Nanobody design against a LuxR family regulator

An arginine on a helix of the target, a LuxR family transcriptional regulator, meets several residues of the starting nanobody's CDR1 and CDR2 loops. Around it lie more arginines and a scattering of nonpolar side chains.

Target: MMRKLPNLTENFLGRAIAALETDAFAGLFFQWLMRCYEIDNTTMLAYFQNRPPELLFSHAQEKRVHEKLEDDYLTGAYLLDPFHALHIERAPEGLYRMRDIAPDQFTRNEYFSAYYRRTTLIDEVAYVAYPSEGVSVHVCLGRDASSGRVFSSRDMERAEQIAPIACALAARHWSNLRSTGDFRDSAVTEALQKRMEQEHGVALTGRQAEIALLILKGHSSASIAMRLEISPQTVKVFRKQLYRKCEISSQAELFSLMMPMLSSLEF

Starting nanobody: EVQLVESGGGQVETGGSLRLSCQASGSLDDINFVAWFRQRPGKEREFVATINIVDGYTTYGSSVKGRFTISRDNAKSTVYLQMNSLKPEDTAVYYCYALKDFELSWGQGTQVTVSS

Structure prediction before any mutation:
Amino acid sequence: MMRKLPNLTENFLGRAIAALETDAFAGLFFQWLMRCYEIDNTTMLAYFQNRPPELLFSHAQEKRVHEKLEDDYLTGAYLLDPFHALHIERAPEGLYRMRDIAPDQFTRNEYFSAYYRRTTLIDEVAYVAYPSEGVSVHVCLGRDASSGRVFSSRDMERAEQIAPIACALAARHWSNLRSTGDFRDSAVTEALQKRMEQEHGVALTGRQAEIALLILKGHSSASIAMRLEISPQTVKVFRKQLYRKCEISSQAELFSLMMPMLSSLEF
Amino acid sequence: EVQLVESGGGQVETGGSLRLSCQASGSLDDINFVAWFRQRPGKEREFVATINIVDGYTTYGSSVKGRFTISRDNAKSTVYLQMNSLKPEDTAVYYCYALKDFELSWGQGTQVTVSS
């Protein structure tokens, strides 16, 4: 069952452990991960309950892959990222792959077009760890155009095998991160409702705001129906009402309307 | 699924030029990027060049930078690799590939042979 790890992985792991709680840790941790399986880049992020995410570490040979990270992603686009949804949902600690968790229409939505397509990312995984209450650390690892490959089945087996170690190291090293305030799953939808009424005079119901956010994240009507435990026909009715209230006719218009609000939300 | 067809390979003398074409089925508008890779005899695949379809940004492998140029023609759904100042070590099978959504599609490759 266990996949044999490449030679010298224990040596690299030892270096990472010795560097815990120092500035050298993240780089050595990434070097250990690269020894375990084929990886081209990393972004290590912390997500919080009521403040924007924090970039902990990043590395890529092709710098284009992370060009918009600080300007666009960290300021608001992260709210539409499937990996951030894992934080909101309090997903179990472990390894997740973008292609497995992305909403069914993710590649057709404006976040994908405005941000993700402009990267050279081919495949992406994340170790999700919880160093403290209300904080998750995501060790995101990518394959990009520099290799022209996805993670192989061997890579994924090795990635899963070391996941308990990777998550434990991340949680230990970043255990001093703190989130202020209480976590509230509905905070984004409530803020969106408030901003829509304040700025446009549009009174969205809680369900309409919830559906708007799911559309922006890339969920189809069928996917929304499953997640909200309502019929697909009911979702279509809510979508129609939402678009009529907002005086729009497309997802692109919904994105243009709501993305500035998402980028400036205060929790 | 995108289908890709390479063409333009062949034999050329050292110092010569060739232009490879990679034609995609359907529009390039749905594609994230297109890249060229090559596999020299007895070697692993090597990155050659990439072009991001959204904004046209290009990147080159160190062994070809300054000699090769990647470009596109959206109207023809085609990406080109202009190869100048060719050397014997450029002899390889050249593959294009494209990323659409989460799926990679590769062409079948075209042979380039550079003779001394």

Every structure and binding change here is a computational prediction, not an observation. Numbering runs sequentially along each chain, without an antibody scheme. Each mutant is made from, and compared with, the working design, meaning the best nanobody so far.

1. Binder aspartate 55, in CDR2, forms a salt bridge with target Arg64. Does changing aspartate 55 to tryptophan reduce predicted binding? Yes, sharply, and the starting design stays. The mutant has no reliable modelled pose. Trading a small acid for a bulky neutral ring removes the charge pairing, which is the likely cost.

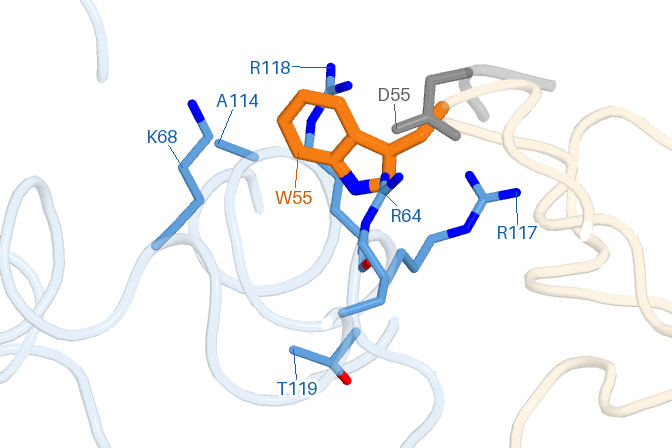
Aspartate 55 to tryptophan, laid onto the earlier pose near target Arg64 and Arg118, with the old side chain gray, the new one orange and target residues blue. In every panel, a dashed line is a polar contact in that particular model; only those that persist from model to model count as bonds in the text.

2. In CDR2, binder Asn52 hydrogen-bonds to the backbone of target Arg117 and Arg118, and binder Tyr57 rests against target Arg64. Does changing asparagine 52 to glutamate and tyrosine 57 to phenylalanine weaken or strengthen the predicted association? It weakens it greatly, and the pair is dropped. The pose is uncertain, and neither replacement can be singled out. Adding an acid near arginines is evidently no guarantee of improvement.

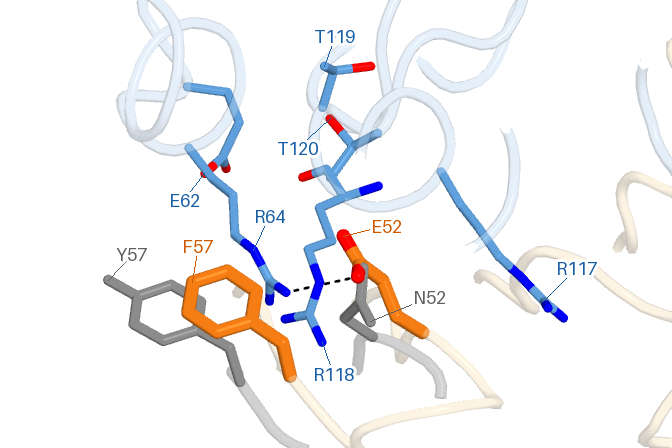
Asparagine 52 to glutamate and tyrosine 57 to phenylalanine, near target Arg64, Arg117 and Arg118.

3. Binder Val54 in CDR2 lies against target Arg117 and Arg118, while binder Leu104 in CDR3 touches target Ile122, Arg149 and Val150. Does changing valine 54 to leucine and leucine 104 to phenylalanine affect binding? It seems to: predicted binding falls steeply, so neither is kept. No dependable pose emerges. Both side chains grow, and either may crowd a snug space.

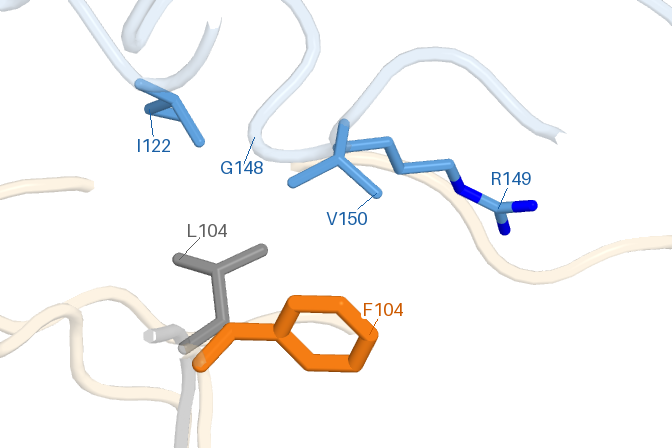
Leucine 104 to phenylalanine, near target Ile122, Arg149 and Val150.

4. Binder Leu28 in CDR1 only grazes target Arg117, and binder Tyr57 leans on target Arg64. Does changing leucine 28 to tryptophan and tyrosine 57 to glutamate help or hurt? It hurts predicted binding, and both are discarded. The model cannot place this mutant with confidence. An acid may be a poor substitute for a ring lying against arginine, though the tryptophan could also be responsible.

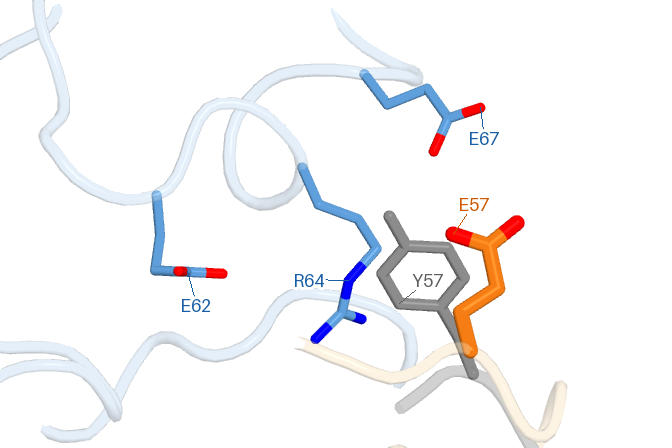
Tyrosine 57 to glutamate, near target Glu62, Arg64 and Glu67.

5. Binder Asp29 in CDR1 makes a backbone hydrogen bond to target Arg117, and binder Tyr57 still meets target Arg64. Does changing aspartate 29 to glutamine and tyrosine 57 to aspartate reduce predicted binding? Yes, and the starting design stands. Again the pose is unreliable. Glutamine retains the backbone atoms needed for that bond, so suspicion falls more on the lost ring.

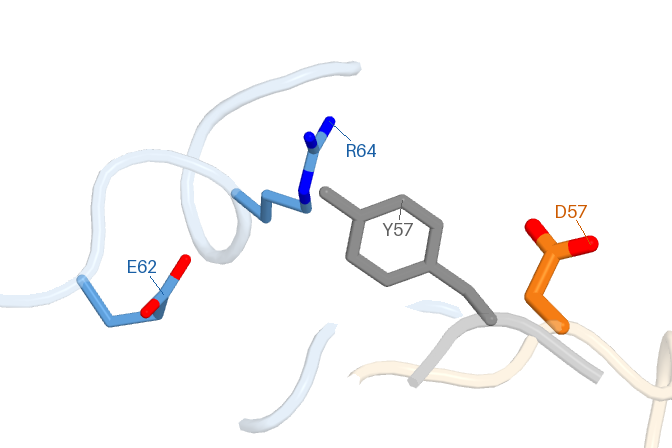
Tyrosine 57 to aspartate, near target Glu62 and Arg64.

6. Binder Asp101 in CDR3 touches and hydrogen-bonds to target Thr107 and forms a salt bridge with target Arg108. Does changing aspartate 101 to glycine weaken or strengthen the predicted association? It strengthens it, and this becomes the working design. Glycine only brushes target Thr107 and Phe112, and binder Asn32 loses its hydrogen bond to target Arg117. The contacts do not explain the gain; perhaps glycine lets the loop settle with less strain.

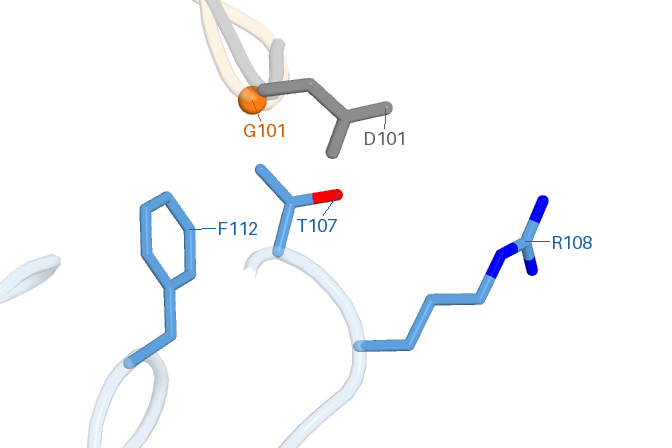
Aspartate 101 to glycine, near target Thr107, Arg108 and Phe112.

7. Binder Asp29 bonds through its backbone to target Arg117, binder Asn32 in CDR1 touches target Phe112 and Arg117, and binder Asp55 now pairs with target Arg64 and Arg118. Does changing aspartate 29 to tyrosine, asparagine 32 to tryptophan and aspartate 55 to glutamate affect binding? It seems to: predicted binding is much weaker, and the set is dropped. The backbone bond survives and tryptophan additionally reaches target Tyr116 and Ile122, but the pose shifts. Glutamate holds Arg118 without Arg64. Binder Tyr57 gains target Thr120, while binder Phe33 and Tyr97 lose target Ala145 and binder Leu104 loses Ile122. The added bulk may push the nanobody out of its seat.

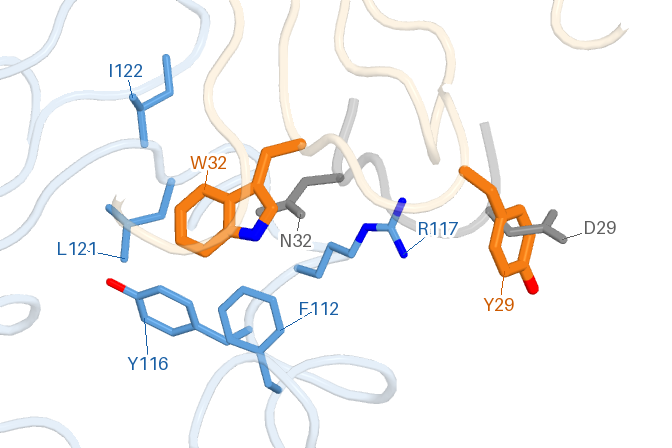
Asparagine 32 to tryptophan and aspartate 29 to tyrosine, near target Phe112, Tyr116, Arg117 and Ile122.

8. Binder Ile31 in CDR1 makes a backbone hydrogen bond to target Arg117, binder Asn52 bonds to the backbone of target Arg117 and Arg118, and binder Gly56 in CDR2 has no lasting contact. Does changing isoleucine 31 to leucine, asparagine 52 to isoleucine and glycine 56 to aspartate help or hurt? It helps predicted binding, and all three enter the working design. Leucine keeps the bond, aspartate makes no stable contact, and binder Thr59 gains contact with target Glu62. Isoleucine nestles against target Arg64, Arg118, Thr119 and Thr120. Their carbon-rich portions plausibly suit a branched nonpolar side chain, although its contribution is not isolated.

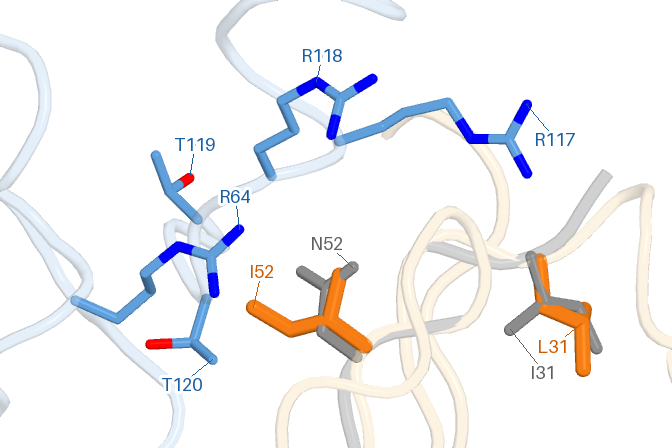
Asparagine 52 to isoleucine and isoleucine 31 to leucine, near target Arg64, Arg117, Arg118, Thr119 and Thr120.

9. Binder Leu31 holds the backbone bond to target Arg117, and binder Gly101 skims target Thr107 and Phe112. Does changing leucine 31 to tyrosine and glycine 101 to tyrosine reduce predicted binding? Yes, so leucine and glycine stay. The bond persists and the ring at 101 presses against Thr107 and Phe112, but binder Val54 loses target Arg117. Flexibility at 101 may matter more than contact, though the ring at 31 could share the blame.

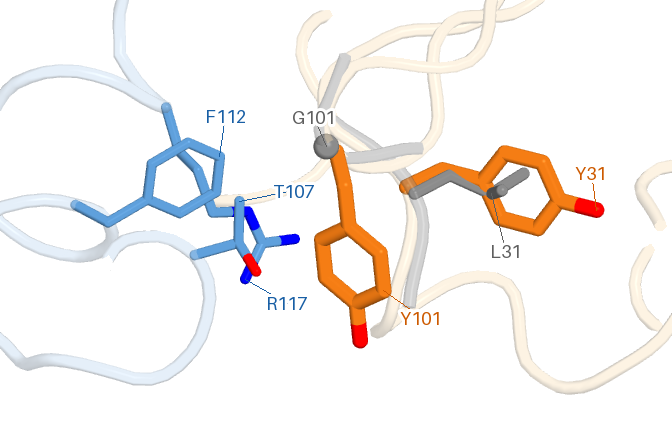
Glycine 101 to tyrosine and leucine 31 to tyrosine, near target Thr107, Phe112 and Arg117.

10. Binder Glu103 in CDR3 has no persistent contact with the target. Does changing glutamate 103 to aspartate weaken or strengthen the predicted association? It does neither appreciably, and glutamate stays. Aspartate also remains unengaged, while binder Phe47 gains target Ser146 and binder Leu104 loses target Val150. Shortening a free side chain without altering its charge probably matters little.

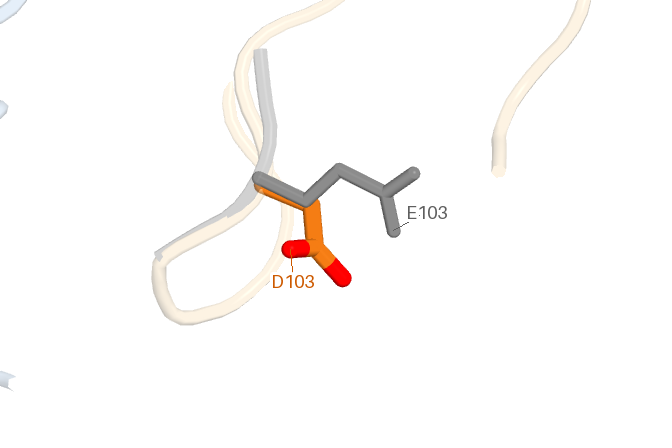
Glutamate 103 to aspartate, with no target residue close enough to draw.

11. Binder Asp29 makes its backbone bond to target Arg117, binder Asp55 pairs with target Arg64 and Arg118, and binder Tyr97 in CDR3 lies against target Gly148. Does changing aspartate 29 to glycine, aspartate 55 to glutamate and tyrosine 97 to histidine affect binding? It seems to: predicted binding drops heavily, and none is kept. Glycine preserves the bond, glutamate adds a salt bridge to target Lys68, and histidine adds a hydrogen bond to the Gly148 backbone. Binder Phe47 loses target Ala145, but the contacts hardly explain so large a fall. Glutamate 55 also appears in mutant 7, hinting that its extra length fits poorly.

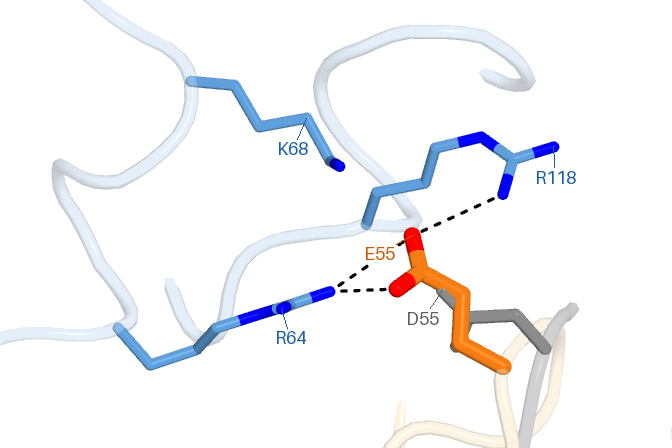
Aspartate 55 to glutamate, near target Arg64, Lys68 and Arg118.

12. In CDR3, binder Tyr97 touches target Gly148, and binder Lys100 has no regular partner. Does changing tyrosine 97 to serine and lysine 100 to glutamate help or hurt? It helps predicted binding, and both join the working design. Neither new residue keeps contact with the target, and binder Leu104 loses target Val150, so contacts offer no explanation. Reversing a positive charge may suit this arginine-rich site, or the smaller serine may relieve crowding.

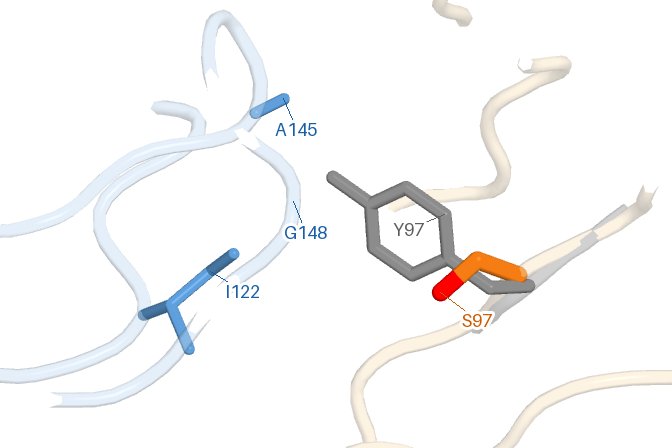
Tyrosine 97 to serine, near target Ile122, Ala145 and Gly148.

13. Binder Phe33 in CDR1 sits against target Thr120, Ile122 and Ala145, binder Asp55 pairs with target Arg64 and Arg118, and binder Tyr57 touches Arg64. Does changing phenylalanine 33 to aspartate, aspartate 55 to proline and tyrosine 57 to alanine reduce predicted binding? Yes, severely, and the working design is unchanged. No trustworthy pose results. Putting a charge on a largely nonpolar patch, removing salt bridges and losing the tyrosine ring could each contribute.

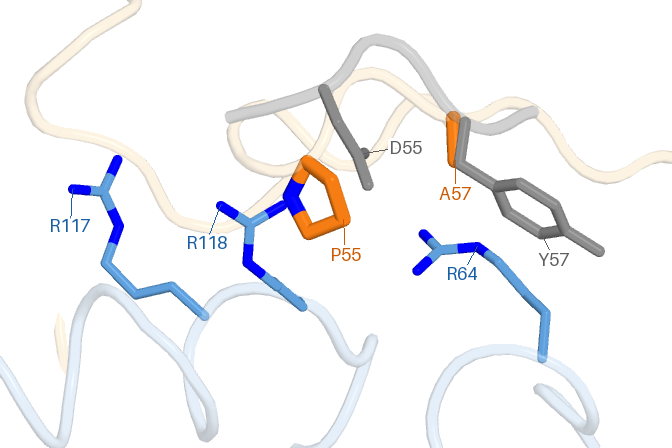
Aspartate 55 to proline and tyrosine 57 to alanine, laid onto the earlier pose near target Arg64, Arg117 and Arg118.

14. Binder Asp29 still makes its backbone bond to target Arg117. Does changing aspartate 29 to glycine alone weaken or strengthen the predicted association? It does neither noticeably, and aspartate stays. Glycine makes the same bond, so the side chain seems dispensable. This points to position 55 or 97 as the source of mutant 11's loss.

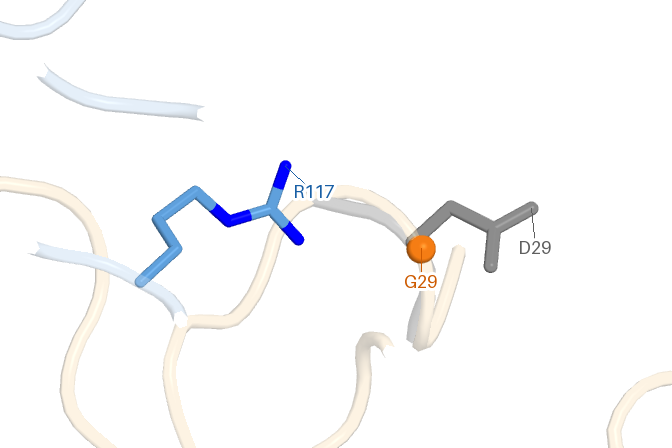
Aspartate 29 to glycine, beside target Arg117.

The best design overall is mutant 12, with a confidently modelled interface and far better predicted binding than the start. It carries the new residues Leu31, Ile52, Asp56, Ser97, Glu100 and Gly101.

Final nanobody: EVQLVESGGGQVETGGSLRLSCQASGSLDDLNFVAWFRQRPGKEREFVATIIIVDDYTTYGSSVKGRFTISRDNAKSTVYLQMNSLKPEDTAVYYCSALEGFELSWGQGTQVTVSS

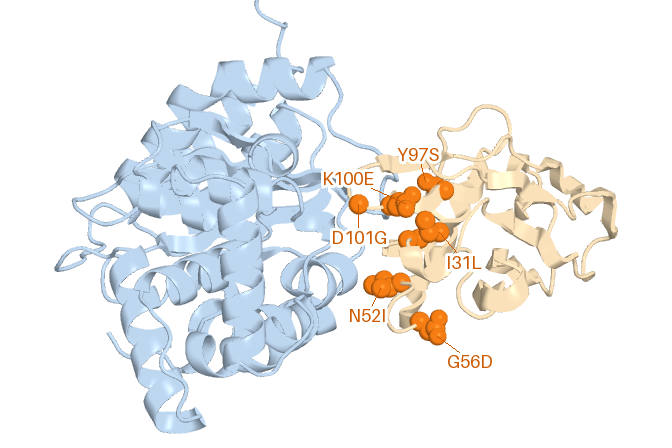
The final complex, with the target pale blue, the binder pale orange and side chains that differ from the start as orange spheres.

The predictions favor a binder that meets target Arg64 and Arg118 with a short acid at 55, flanked by a branched nonpolar residue at 52, valine at 54 and tyrosine at 57, though only position 55 among these is changed alone. Target Arg117 is held through the backbone at binder positions 29 and 31. Nonpolar side chains carry much of the rest: binder Phe33, Leu99 and Leu104 surround target Ile122, binder Phe102 covers target Met98, Arg99, Ala102, Phe106 and Thr107, and framework Phe37, Phe47 and Trp106 line the target loop from Ala145 to Gly148.

The predictions also favor glycine at binder position 101 and, as a pair, serine at 97 with glutamate at 100. They count against replacing binder Asp55 or Tyr57 and, less certainly, against added bulk at 32, 54, 101 or 104. Extra contacts alone are a poor guide to predicted binding at this site.